# Mutating a nanobody against a VOC domain-containing protein

The target is a VOC domain-containing protein, or one domain of it: MRFSHTIVYVERVQDSLAFWQRAFGVRPGFVHESGDYGELDTGTTKLAFASHRLAATLFDGSYRETDAARRPIGFEVSFVVDDVQAAYERAVASGAEAFAAPVEHPWGQTVAYVRDGDGTIVALGSEMEGMP

The starting nanobody, numbered sequentially rather than by an antibody scheme: QVQLQESGGGLVQAGGSLRLSCAASGSIGRILTMGWYRQAPGKQREFVAISGGVGTDYAGSVKGRFTISRDNAKNTVYLQMNSLEPEDTAVYYCNVLALGGEYWGQGTQVTVSA

Every structure and binding outcome here is predicted, not measured.

## Design 1

Q: How does V54A+G55R+N95D+E102D compare with the starting nanobody?

A: It ranks higher and becomes the incumbent. In CDR2, A54 and R55 keep their backbone hydrogen bonds to target T57. A54 gives up contact with target D60, while R55 forms a salt bridge there and hydrogen-bonds to the backbone of target A56 and F59. In CDR3, D95 and D102 still hydrogen-bond to target H32, and the shorter acid at 102 no longer sits close to the like-charged target E33. Better charge pairing may explain the gain, but no mutation is isolated.

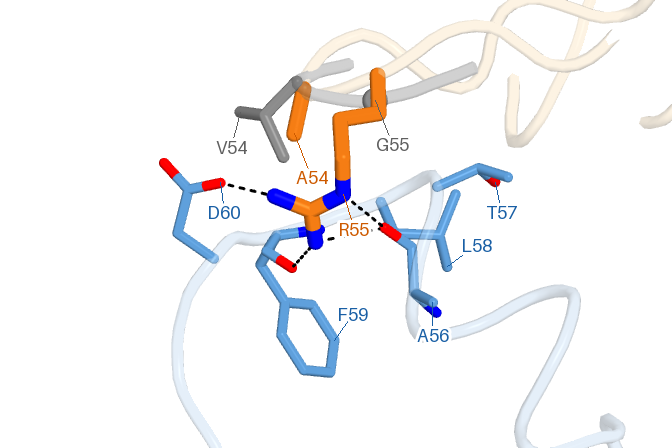
V54A+G55R beside target residues A56 to D60, with old side chains gray, new ones orange and target residues blue. In every panel, a dashed line is a polar contact in that particular model; the text goes by what most predictions agree on, which may be fewer bonds.

## Design 2

Q: What follows from L32F+R55L+A98S+G101H?

A: It is a far poorer predicted binder, with no reliable placement on the target. Leucine cannot reproduce binder R55's salt bridge, and CDR1's L32, which lay against target Y37 and L58, grows bulkier. The two CDR3 positions only grazed target F30. Any of the four could contribute.

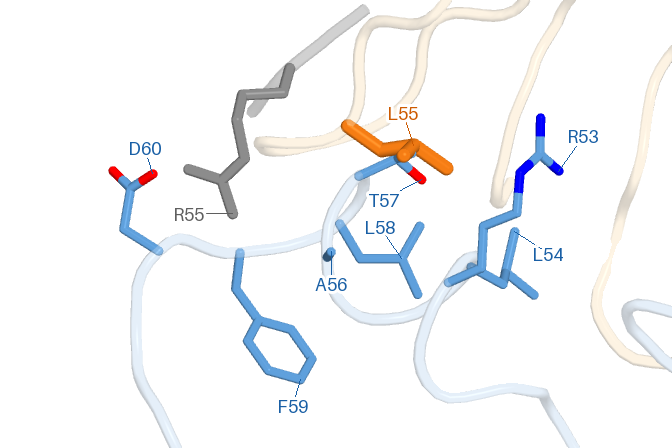
R55L, overlaid on the incumbent's pose, near target T57, F59 and D60.

## Design 3

Q: What if A54V+D102E restores two original residues?

A: The design ranks far lower. Binder V54 keeps alanine's contacts and adds packing on target T57. Binder E102 still bonds to target H32 but again approaches target E33. That repulsion is a plausible cause, though valine may share the blame.

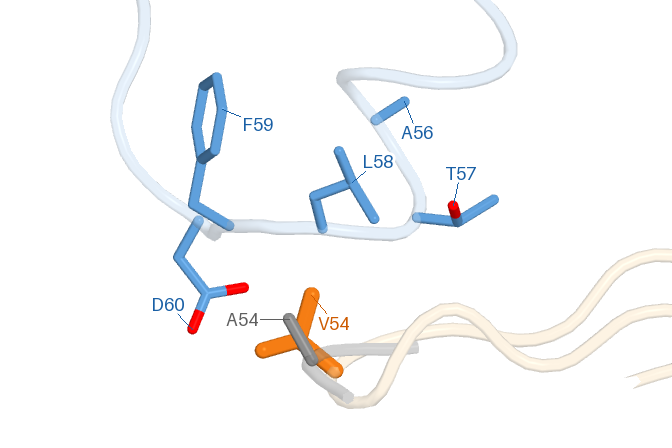
A54V beside target T57, L58 and F59.

## Design 4

Q: Does G53D in CDR2 make a difference?

A: It ranks about level, so the incumbent stays. Where glycine hardly met target T57, aspartate makes a backbone hydrogen bond. Binder R55, however, loses its bond to target F59 and its packing on D60, so the effects may cancel.

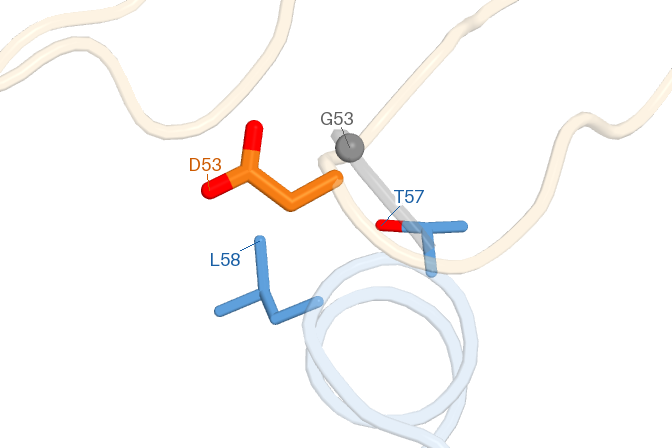
G53D beside target T57 and L58.

## Design 5

Q: How does T33R+D102Q fare?

A: It is expected to be a much weaker binder, and its position is uncertain. CDR1's T33 lay at the edge of target L54, T57 and L58, a largely nonpolar helical patch that may not suit a long, charged arginine. Glutamine also removes the binder's charge beside target H32.

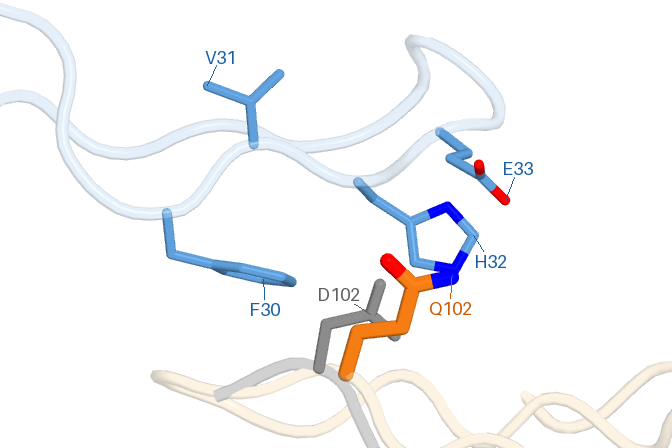
D102Q near target F30, H32 and E33.

## Design 6

Q: What do two arginines in CDR3, L99R+G101R, do?

A: The design is far inferior by the score and has no convincing pose. Binder L99 rested on the strand residues H5 and Y37 of the target, while binder G101 brushed target F30. Bulky, charged groups may fit poorly against these rings.

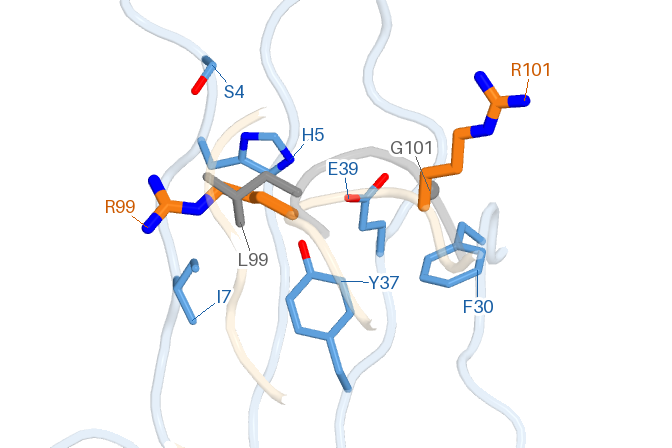
L99R+G101R near target H5, F30 and Y37.

## Design 7

Q: Where does R55H+L97I+L99S+D102Y rank?

A: Far lower, with no dependable complex. The mutations disturb the salt bridge to target D60, the hydrogen bond to target H32 and both CDR3 leucines, including L97, which nestled among target F30, H32 and Y37. Their effects cannot be separated.

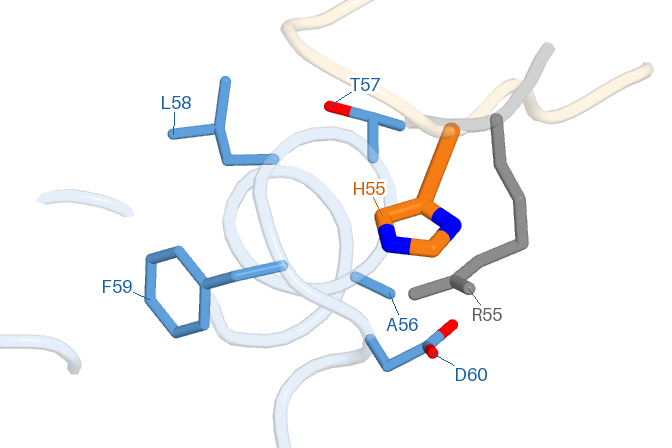
R55H near target T57, F59 and D60.

## Design 8

Q: What comes of T33V in CDR1?

A: It is a better predicted binder and the new incumbent. Valine swaps threonine's hydroxyl for a methyl and turns a marginal contact into packing on target L54. Binder F47 and I50 gain contacts with target R53 and T57, respectively, while binder L32 leaves target L58 and binder G100 loses its bond to target E39. A compact nonpolar group seems to suit this helix.

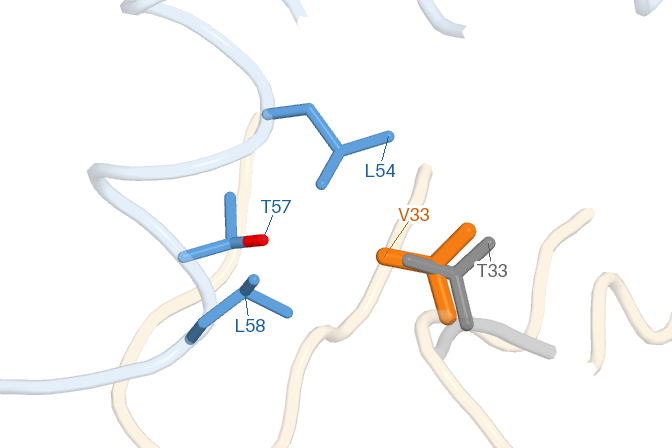
T33V beside target L54, T57 and L58.

## Design 9

Q: What happens with D57A in CDR2?

A: The design ranks far lower and cannot be placed with confidence. Alanine removes the acid that paired with target R53. As the only mutation, it suggests that this salt bridge is an important anchor.

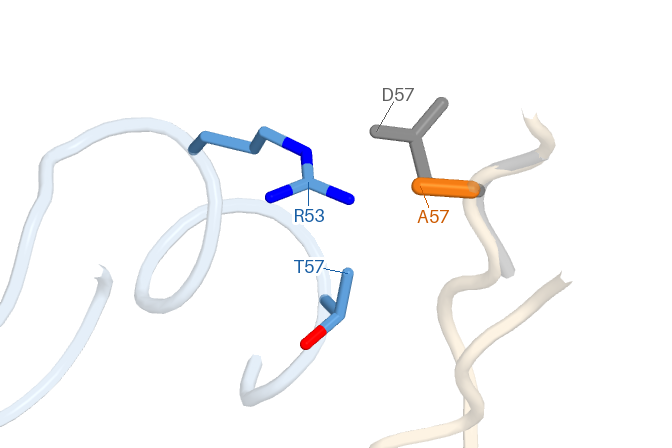
D57A, overlaid on the incumbent's pose, near target R53 and T57.

## Design 10

Q: How does L32F+R55N+D95A+D102Y compare?

A: It is expected to be a far weaker binder, with no trustworthy pose. The binder loses the charge facing target D60 and both aspartates that bonded to target H32, and its residue against target Y37 grows. The lost polar partners are likely causes.

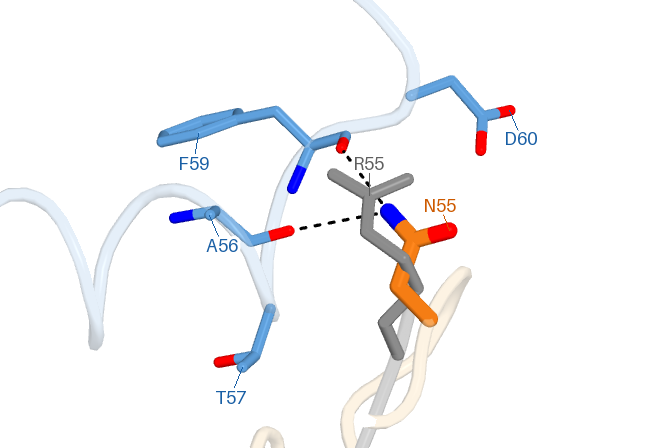
R55N near target A56, T57, F59 and D60.

## Design 11

Q: What does L99W do in CDR3?

A: It makes a much poorer predicted binder, whose placement is unresolved. Tryptophan is hydrophobic like leucine but much larger, so the space beside target H5 and Y37 may be too tight for it.

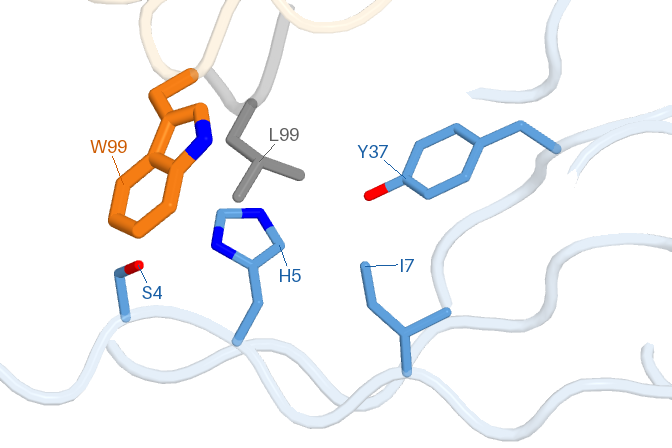
L99W, overlaid on the incumbent's pose, near target H5, I7 and Y37.

## Design 12

Q: How does V33A+A54I+D57E+D95G turn out?

A: By the score it is far inferior, and no firm pose emerges. The mutations shrink the side chain on target L54, enlarge the one by target L58 and F59, lengthen the acid facing target R53 and remove a partner of target H32. None is tested alone.

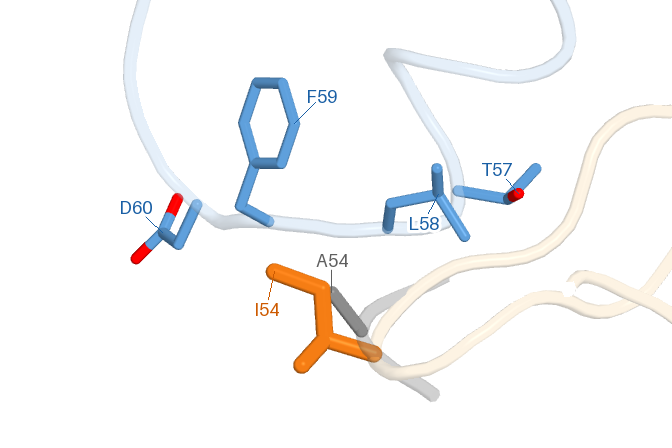
A54I near target T57, L58, F59 and D60.

## Design 13

Q: What is the effect of D95M+D102Y?

A: The design ranks far lower, without a credible binding arrangement. Both CDR3 aspartates give way to larger, uncharged residues, which suggests that target H32 favors compact hydrogen-bond acceptors.

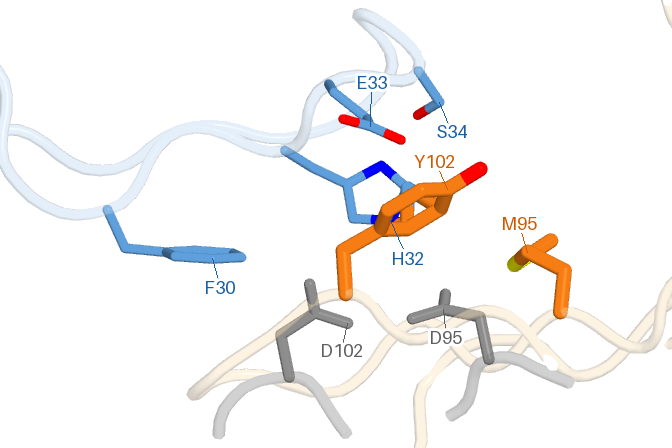
D95M+D102Y near target F30, H32, E33 and S34.

## Design 14

Q: And G53T+D102T?

A: This is a poorer predicted binder. Binder T53 gains hydrogen bonds to the backbone of target T57 and L58, and binder G100 regains its bond to target E39. Binder T102 still packs on target F30 and H32 but loses the hydrogen bond to H32, which may outweigh those gains.

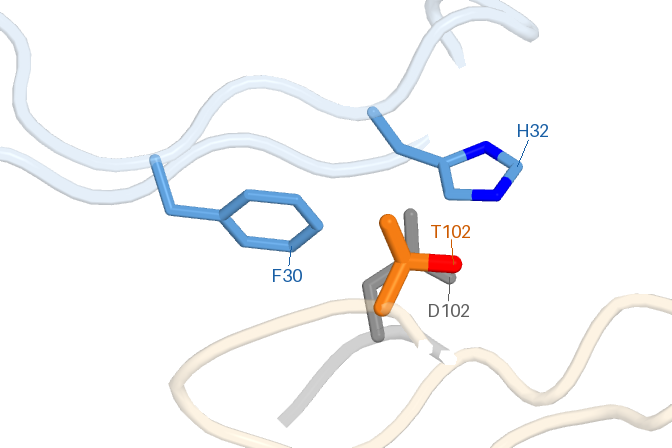
D102T beside target F30 and H32.

## Design 15

Q: What results from G53V+A54S+T56P+L97F?

A: It ranks far lower. In CDR2, V53 gains a backbone bond to target T57, S54 adds a hydrogen bond to target D60, and position 56 still makes no steady contact. Binder F97 keeps leucine's partners, binder L99 reaches target I7, and binder L32 loses target Y37. These contacts do not explain so large a drop.

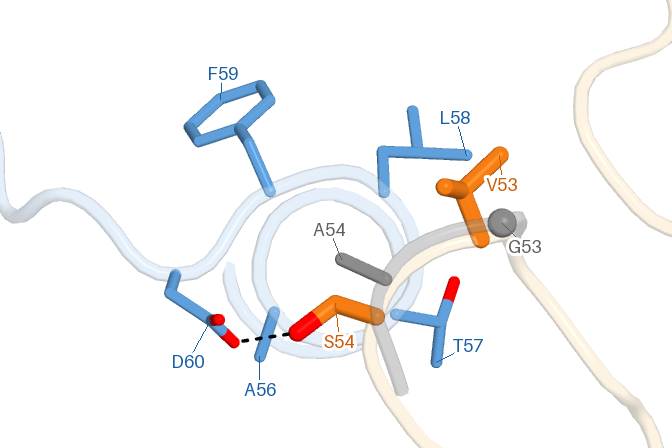
G53V+A54S beside target residues A56 to D60.

## Design 16

Q: What about L97F alone?

A: It is expected to be a much weaker binder and has no reliable pose. Leucine fitted among target F30, H32 and Y37, where a rigid ring may be too bulky. This mutation could also account for the previous result.

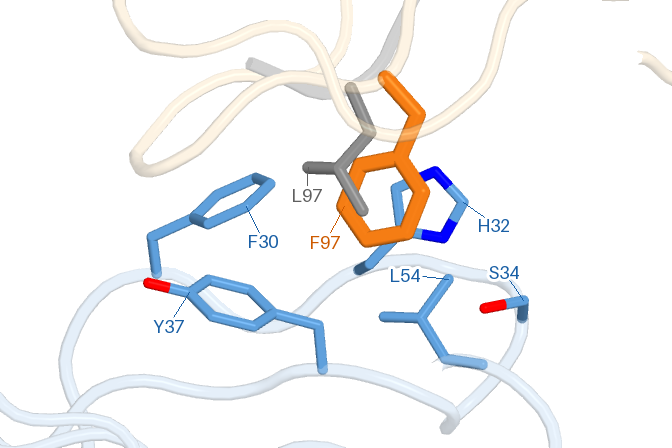
L97F near target F30, H32 and Y37.

## Design 17

Q: How does D95F+L99V perform?

A: It is far inferior by the score, with its position left in doubt. Phenylalanine cannot keep binder D95's hydrogen bond to target H32, and the shorter valine may not reach target H5 and Y37.

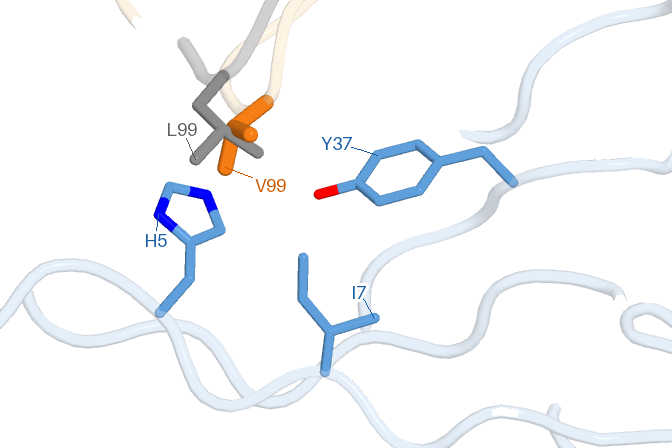
L99V near target H5, I7 and Y37.

## Design 18

Q: What does I50F+G53D do in CDR2?

A: It ranks higher and replaces the incumbent. Binder I50 touched only target T57, whereas F50 also spreads across target D36, R53 and L54. Binder D53 adds a backbone bond to target T57, and binder D57 now packs against its salt-bridge partner. G53D made little difference on an earlier incumbent, so the ring is the likelier cause, though it is not tested alone.

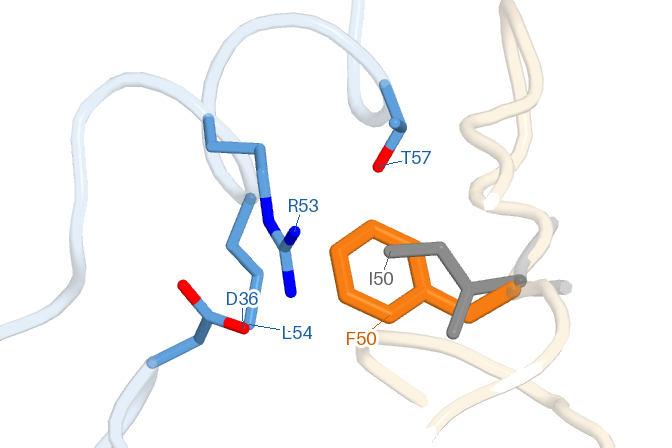
I50F beside target D36, R53, L54 and T57.

## What the predictions favor

Design 18 is the best overall. It has a confidently modelled interface and ranks far above the start, carrying T33V+I50F+G53D+V54A+G55R+N95D+E102D.

Its sequence: QVQLQESGGGLVQAGGSLRLSCAASGSIGRILVMGWYRQAPGKQREFVAFSGDARTDYAGSVKGRFTISRDNAKNTVYLQMNSLEPEDTAVYYCDVLALGGDYWGQGTQVTVSA

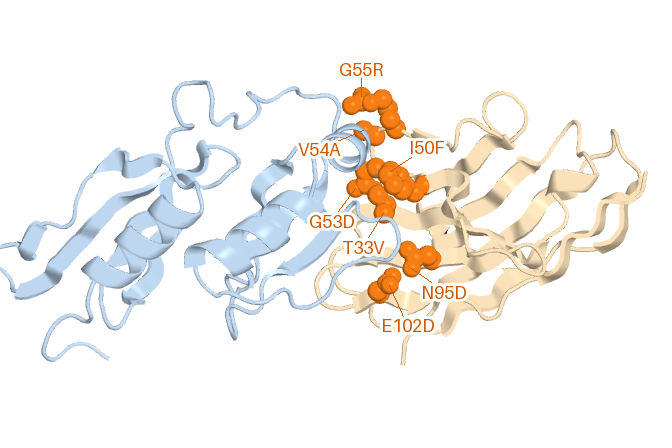
The final complex, with the target pale blue, the binder pale orange and side chains that differ from the start as orange spheres.

Along the target's helix, the predictions favor nonpolar packing flanked by charge pairs. Binder V33 and F50 cover target L54, while binder positions 53 to 55, with a small alanine at 54, bond through their backbone to target T57. An aspartate at binder 57 meets target R53, and an arginine at binder 55 meets target D60.

In CDR3, they favor leucines at 97 and 99 against the target's F30, H32, Y37, H5 and I7, and short acids at 95 and 102 for target H32. In the framework, R45 and W104 contact target E33 and F47 contacts target R53, though these go untested.

The clearest things to avoid are removing the binder's acid at 57 and putting large aromatics at 97 or 99. Combined mutations also caution against arginine at 33 or 99, replacing R55 or either CDR3 aspartate, and bringing a longer acid close to target E33.